A nanobody against a bacterial HNH endonuclease

The surface that this nanobody covers on its target, a bacterial HNH endonuclease or one domain of it, is rich in aspartate and glutamate. These acidic side chains lie across short helices and strands, beside a few hydrophobic residues and a loop bearing a tyrosine. All structures and binding outcomes here come from computation, not measurement.

Target sequence: MARASRTRFAVCIDNSGYPASLELHKIYRVLPDKEAEEDGDIRIVDESGEDYLFEADRFLPVHLSPKTVRVLNRSFARFVAVSNRGPG

Starting nanobody: QVQLQESGGGLVQAGGSLRLSCVASGRITDGDLMVWFRQAPGKERKFVAAIRRTRTNYAESVKGRFTISRDNAKNTVHLQMNSLKPEDTAVYYCHSRLRETKEEYWGKGTQVTVSS

Numbering is sequential along each chain and follows no antibody scheme. Every substitution is in the binder, and each step is made on the running best and compared with it.

Consider p.Leu33Tyr/p.Lys102His. Does it raise, lower, or preserve predicted binding? It raises it. In CDR1, Leu33 only rests against the target's Glu55, whereas tyrosine also reaches the target's Asp41 and hydrogen-bonds to it. In CDR3, Lys102 grazes the target's Asp57, whereas histidine packs and hydrogen-bonds there. Both new side chains suit carboxylate partners, but the pose also shifts, so neither can take sole credit. Both are carried forward.

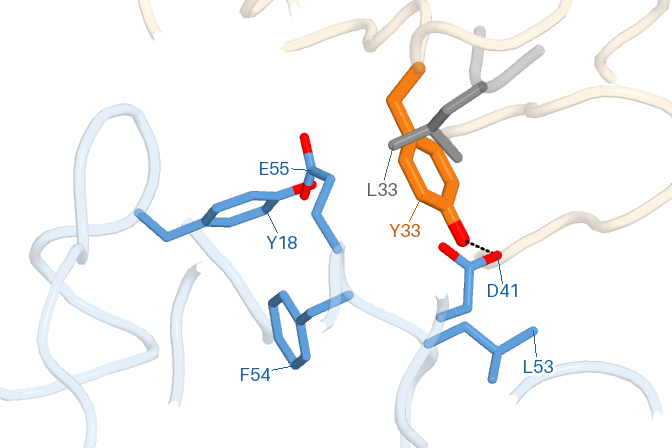
The p.Leu33Tyr site, with the old side chain gray, the new one orange, and target residues including Asp41 and Glu55 blue. Dashes in these pictures mark polar contacts in a single prediction; some don't hold up in repeat predictions, and the text doesn't count them.

What does p.Arg55Thr/p.Glu104Asp do to the modelled strength of the complex? It weakens it greatly, and no reliable pose emerges. Arg55, in CDR2, normally forms a salt bridge with the target's Asp39, bonds to its Glu35 backbone, and lies against its Ala36 and Leu53. Glu104, in CDR3, touches the target's Ser16 and bonds to its Gly17 backbone. Both replacements are shorter and may fall short of these partners.

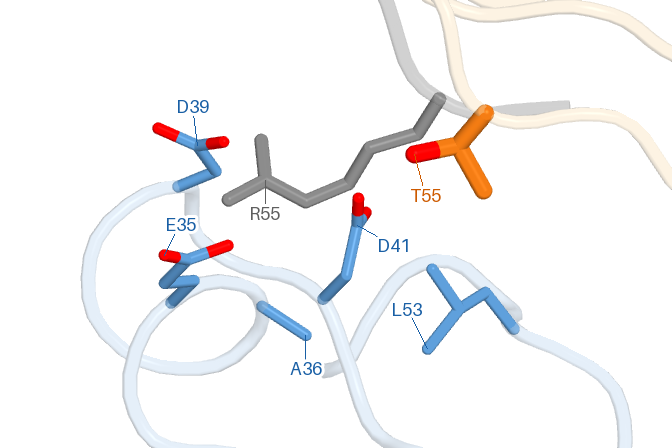
The p.Arg55Thr site with target Glu35, Ala36, Asp39 and Leu53.

Is p.Tyr58Ile expected to enhance or reduce affinity? It is expected to enhance it greatly, and it joins the running best. Yet old and new side chains at this CDR2 position both merely brush the target's Tyr52. The one gain is nearby, where the backbone of binder Glu60 hydrogen-bonds to that tyrosine. Perhaps isoleucine helps this stretch settle, but the contacts hardly explain so large an effect.

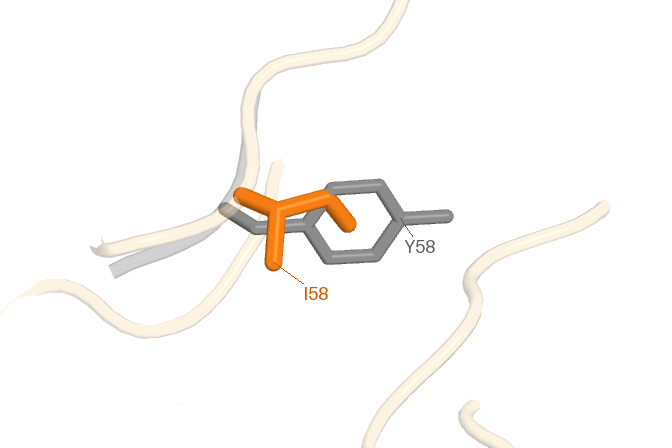
The p.Tyr58Ile site, with no target residue near enough to draw.

Now consider p.Ile58Phe. Does predicted binding rise, fall, or hold? It falls. Phenylalanine also just skims the target's Tyr52, but the binder's Glu60 backbone bond disappears, as does the contact of its Val35 with the target's Tyr18. Since isoleucine outperforms both aromatic residues, a branched aliphatic side chain may better support the local shape.

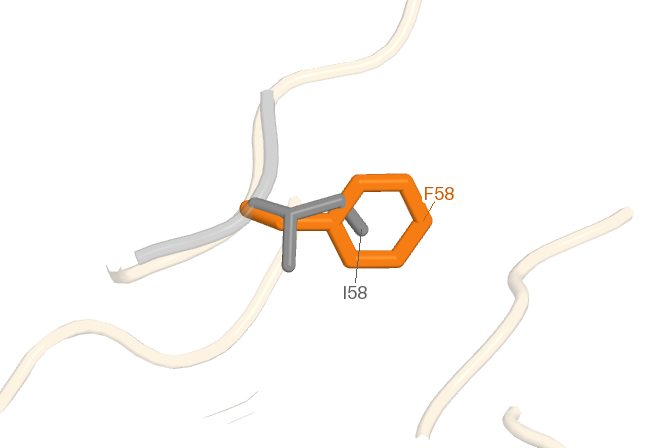
The p.Ile58Phe site, with no target residue within drawing range.

What does p.Tyr33Trp/p.Ala59Ile do to the complex? It is predicted to strengthen it, and both substitutions stay. Tryptophan retains the hydrogen bond to the target's Asp41 and the packing against its Glu55, while the broader ring reaches its Leu53. Ile59, like alanine, scarcely meets the target's Tyr52. The ring is the more visible explanation, though it is not isolated here. The binder's Glu60 backbone bond is lost again, so improvement does not require it.

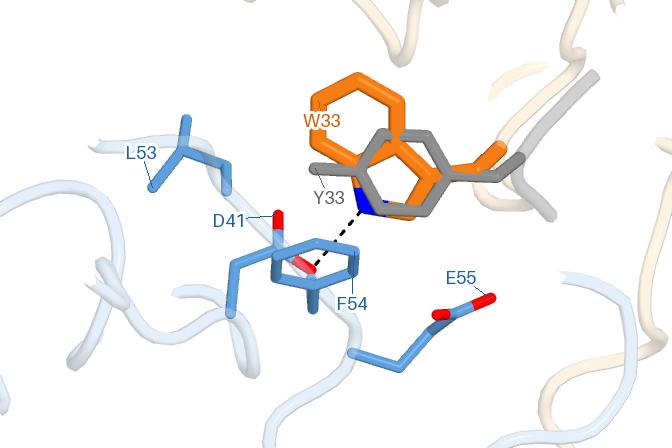
The p.Tyr33Trp site with target Asp41, Leu53, Phe54 and Glu55.

Should we expect p.Arg97Asn/p.Arg99Asn to enhance or reduce affinity? We should expect a large reduction. In CDR3, Arg97 forms salt bridges with the target's Asp14 and Asp57, despite lying near its Arg58. Arg99 pairs with the target's Asp41 and bonds to its Gly40 backbone. The short, neutral asparagines make only glancing contacts, suggesting that this loop needs reach and positive charge.

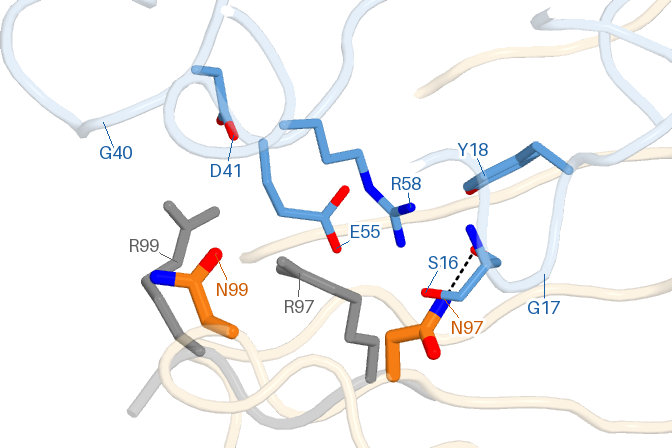
The p.Arg97Asn/p.Arg99Asn sites with target Ser16, Gly40, Asp41, Glu55 and Arg58.

Take p.Asn57Ile/p.Ile59Phe. Does it raise, lower, or preserve predicted binding? It lowers it sharply, leaving no dependable pose. Asn57, in CDR2, nestles against the target's Tyr52 and Leu53 and hydrogen-bonds to the Leu53 backbone. An isoleucine side chain cannot make that bond, although the added bulk at binder position 59 could also contribute.

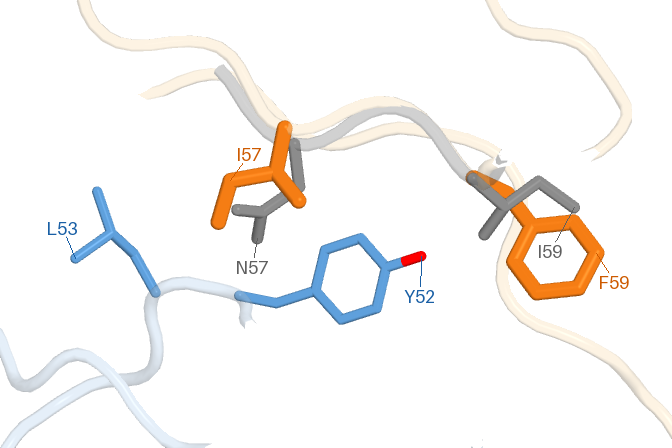
The p.Asn57Ile/p.Ile59Phe variant laid onto the earlier pose, with target Tyr52 and Leu53.

What does p.Arg55Gln/p.Glu104Ser do to the modelled complex? It weakens it. Glutamine still lies against the target's Leu53 but gives up arginine's contacts with Glu35, Ala36 and Asp39. Serine barely reaches the target's Ser16 and loses the bond to its Gly17 backbone. Either loss could account for the decline.

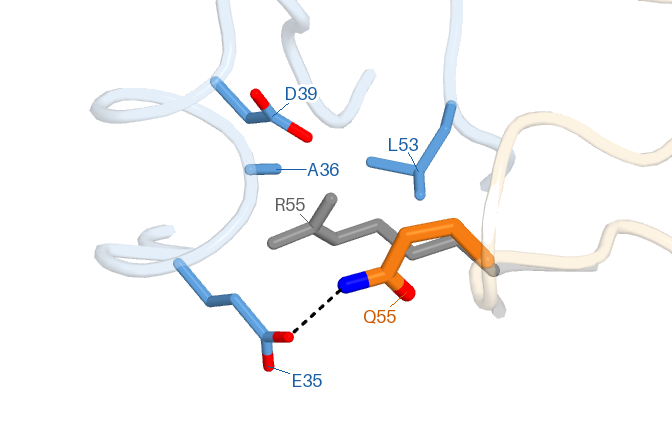
The p.Arg55Gln site with target Glu35, Ala36, Asp39 and Leu53.

Is p.Trp33Arg expected to enhance or reduce affinity? It is expected to reduce it greatly. Arginine does form salt bridges with the target's Asp41 and Glu55, and bonds to its Tyr18 and Leu53 backbone. But the ring's packing on Asp41 and Leu53 goes, and binder Arg52 loses its salt bridge to the target's Asp39. Another cation may crowd an already arginine-rich patch, so opposite charges alone are a poor guide.

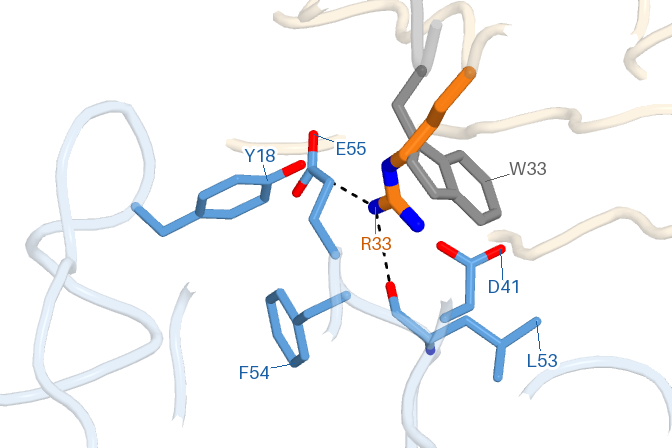
The p.Trp33Arg site with target Tyr18, Asp41, Leu53 and Glu55.

Consider p.Arg55Asn/p.Ile58Phe. Is predicted binding raised, lowered, or preserved? It is lowered. Of arginine's partners on the target, asparagine keeps only Leu53. Phenylalanine again grazes the target's Tyr52, and binder Glu60 stops packing against the target's Glu50. Because p.Ile58Phe was unfavorable alone earlier, we cannot assign the loss to the missing arginine.

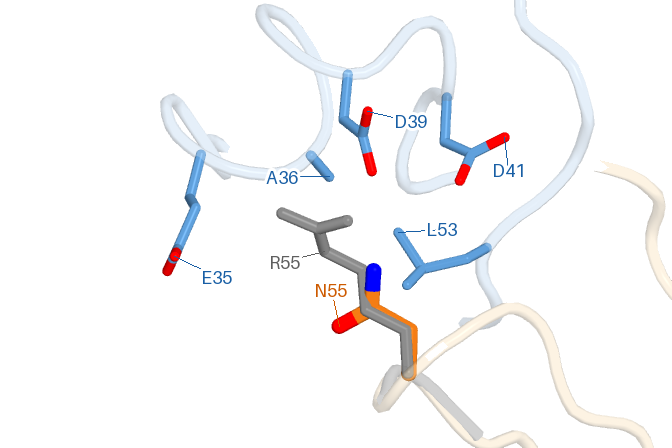
The p.Arg55Asn site with target Glu35, Ala36, Asp39 and Leu53.

What does p.Arg52Ala/p.Arg97Asn do to the strength of the complex? It is predicted to weaken it severely. Arg52, in CDR2, bridges the target's Asp39 and Asp41 and bonds to the Asp39 backbone, while alanine makes no lasting contact. Asn97 finds a hydrogen bond to the target's Ser16 but surrenders both salt bridges. Binder Arg53 also lets go of the target's Asp39, suggesting that these charged contacts support one another.

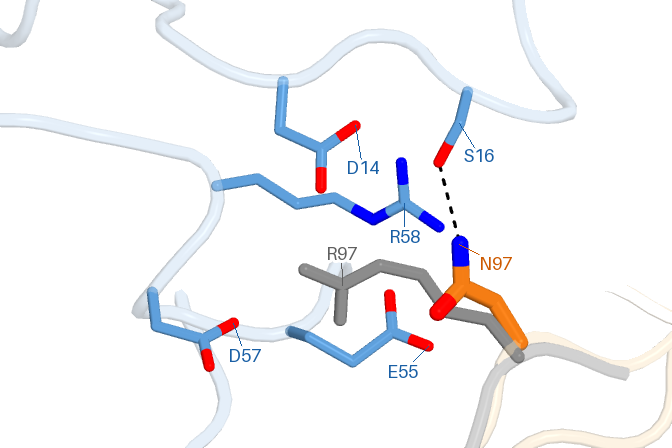
The p.Arg97Asn site with target Asp14, Ser16, Asp57 and Arg58.

Is p.Arg52Val/p.Asn57Phe likely to enhance or reduce affinity? A large reduction is expected, and the binder finds no convincing placement. Valine cannot pair with the target's Asp39 and Asp41, and phenylalanine cannot reproduce asparagine's bond to the target's Leu53 backbone. Greater hydrophobicity seems a poor exchange for these polar contacts.

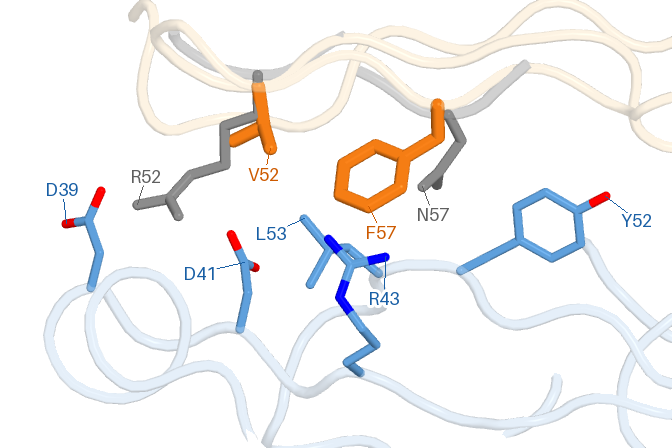
The p.Arg52Val/p.Asn57Phe variant laid onto the earlier pose, with target Asp39, Asp41, Tyr52 and Leu53.

Now take p.Arg53Lys. Does it raise, lower, or preserve predicted binding? It roughly preserves it. Lysine forms the same salt bridge with the target's Asp39 that arginine does, so a long, positive side chain of either kind appears sufficient at this CDR2 position. With no clear gain, the running best keeps arginine.

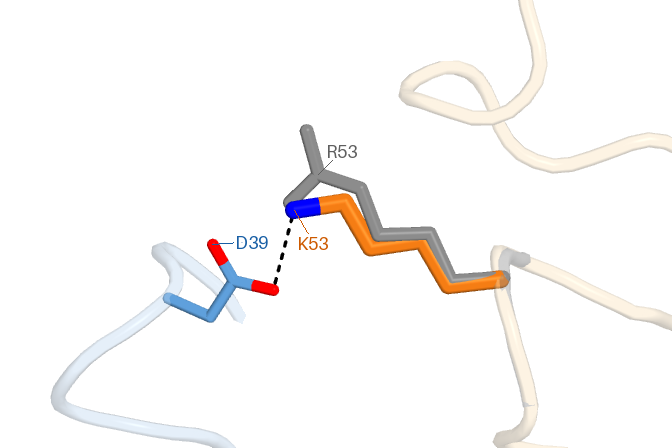
The p.Arg53Lys site with target Asp39.

What does p.Asn57Arg/p.Glu104Thr do to the modelled complex? It weakens it drastically, with no trustworthy pose. Arginine can donate hydrogen bonds, but may be too long for asparagine's place against the target's Tyr52 and Leu53. Threonine may also miss glutamate's bond to the target's Gly17 backbone. This step cannot separate the two.

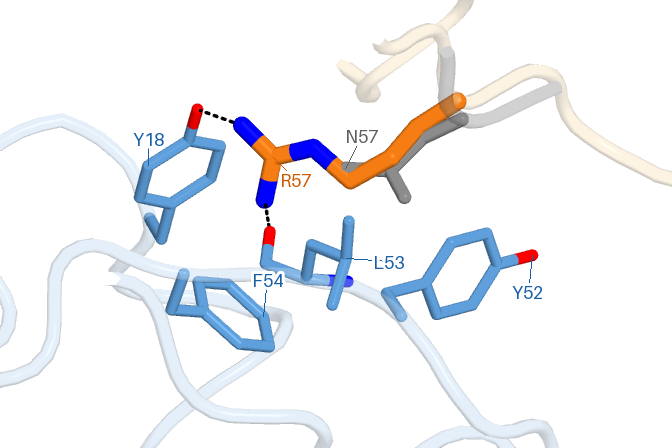
The p.Asn57Arg site with target Tyr18, Tyr52, Leu53 and Phe54.

Is p.Arg52Lys/p.Arg55Trp expected to enhance or reduce affinity? It is expected to reduce it greatly. Lysine keeps the salt bridges to the target's Asp39 and Asp41, though not the packing on Asp41. Tryptophan covers the target's Glu35, Ala36 and Leu53 but makes neither of Arg55's polar bonds. Binder Arg99 also releases the target's Gly40 and Asp41. New bonds from binder Arg97 and Glu104 apparently do not compensate.

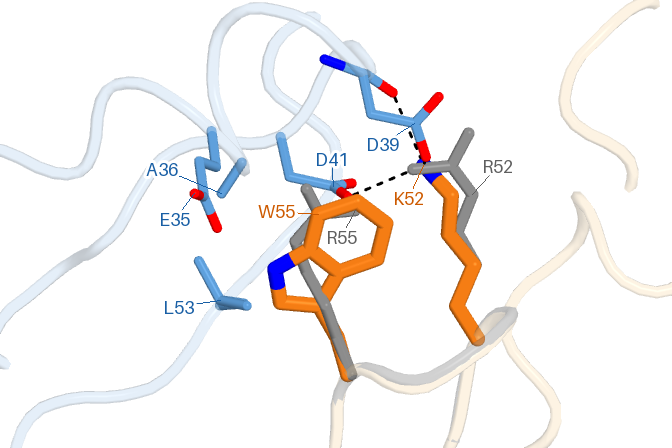
The p.Arg52Lys/p.Arg55Trp sites with target Glu35, Ala36, Asp39, Asp41 and Leu53.

Consider p.Asn57Arg alone. Does predicted binding rise, fall, or hold? It falls steeply, again without a credible pose. This substitution therefore suffices to upset the model, even with binder Glu104 intact. The likely inference is that the spot beside the target's Tyr52 and Leu53 needs a side chain that is both compact and able to bond to the backbone.

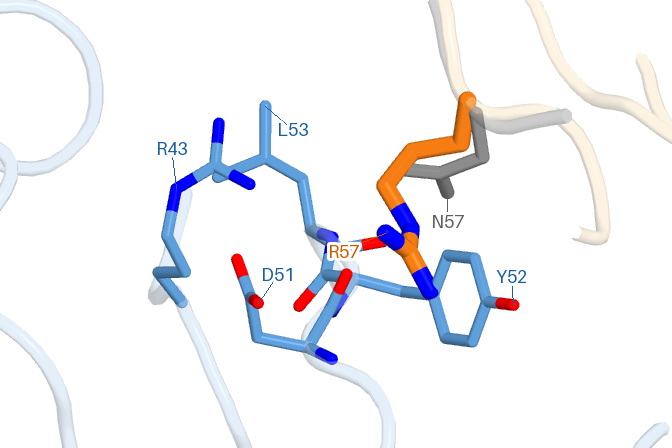
The p.Asn57Arg variant laid onto the earlier pose, with target Arg43, Asp51, Tyr52 and Leu53.

What does p.Arg53Asn/p.Arg97Tyr do to the complex? It is predicted to weaken it greatly. Asn53 loses the target's Asp39 and finds no steady partner, while Tyr97 leans on the target's Ser16 instead of pairing with its Asp14 and Asp57. The pose shifts, breaking binder Arg52's salt bridge to the target's Asp39 and binder His102's bond to its Asp57. Removing two charges seems to unsettle their neighbors too.

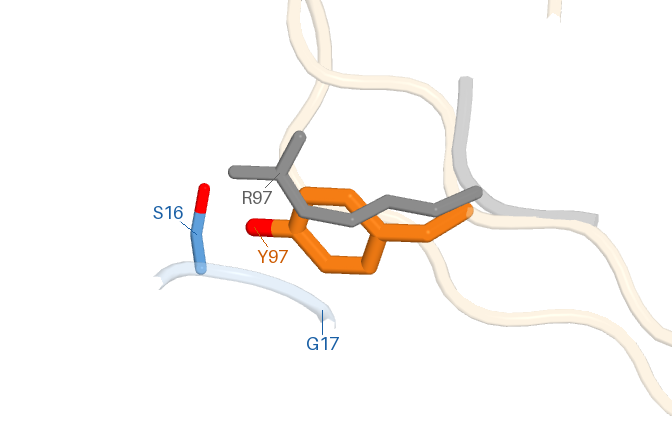
The p.Arg97Tyr site, with the old binder laid onto the new pose, beside target Ser16 and Gly17.

Should p.Arg52Asp/p.Asn57Val be expected to enhance or reduce affinity? The prediction is a large reduction, with no well-defined pose. Aspartate would put a negative charge where arginine pairs with the target's Asp39 and Asp41. Valine is about the size of asparagine, but its side chain cannot bond to the target's Leu53 backbone. Either change could be responsible.

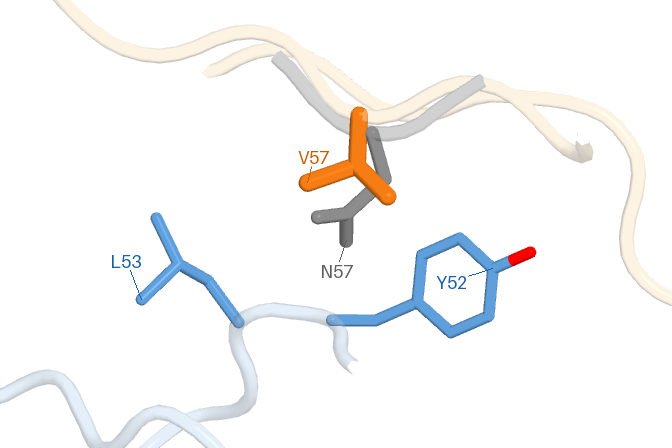
The p.Arg52Asp/p.Asn57Val variant laid onto the earlier pose, with target Tyr52 and Leu53.

The best design overall is the one from the fifth step, carrying p.Leu33Trp/p.Tyr58Ile/p.Ala59Ile/p.Lys102His. It is predicted to bind far better than the starting nanobody, and its interface is modelled with confidence.

Final nanobody: QVQLQESGGGLVQAGGSLRLSCVASGRITDGDWMVWFRQAPGKERKFVAAIRRTRTNIIESVKGRFTISRDNAKNTVHLQMNSLKPEDTAVYYCHSRLRETHEEYWGKGTQVTVSS

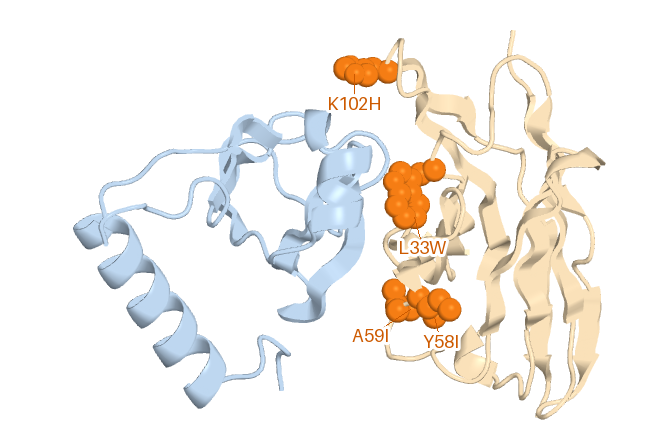
The final complex, with the target pale blue, the binder pale orange, and side chains that differ from the start as orange spheres.

So what does this target want from a binder? The predictions favor long, positive side chains facing its acids: binder Arg52, Arg53, Arg55 and Arg99 around the target's Asp39 and Asp41, and binder Arg97 at its Asp14 and Asp57. Lysine serves equally at position 53, while the other arginines are changed only in pairs of substitutions, leaving their individual worth uncertain.

On the binder, the predictions also favor a hydrogen-bonding aromatic ring at 33, a compact asparagine at 57 for the target's Leu53 backbone, and isoleucine at 58. Ile59 and His102 belong to favorable pairs. Binder Glu104 reaches the target's Ser16 and Gly17, while Val35, Phe37 and Phe47, unchanged throughout, cover the target's Tyr18.

The predictions argue against stripping the binder's positive charges or shortening Glu104, against arginine at 33 or 57, and against hydrophobic residues at 57 or aromatic ones at 58. Even on this acidic surface, they favor positive charge only where it fits.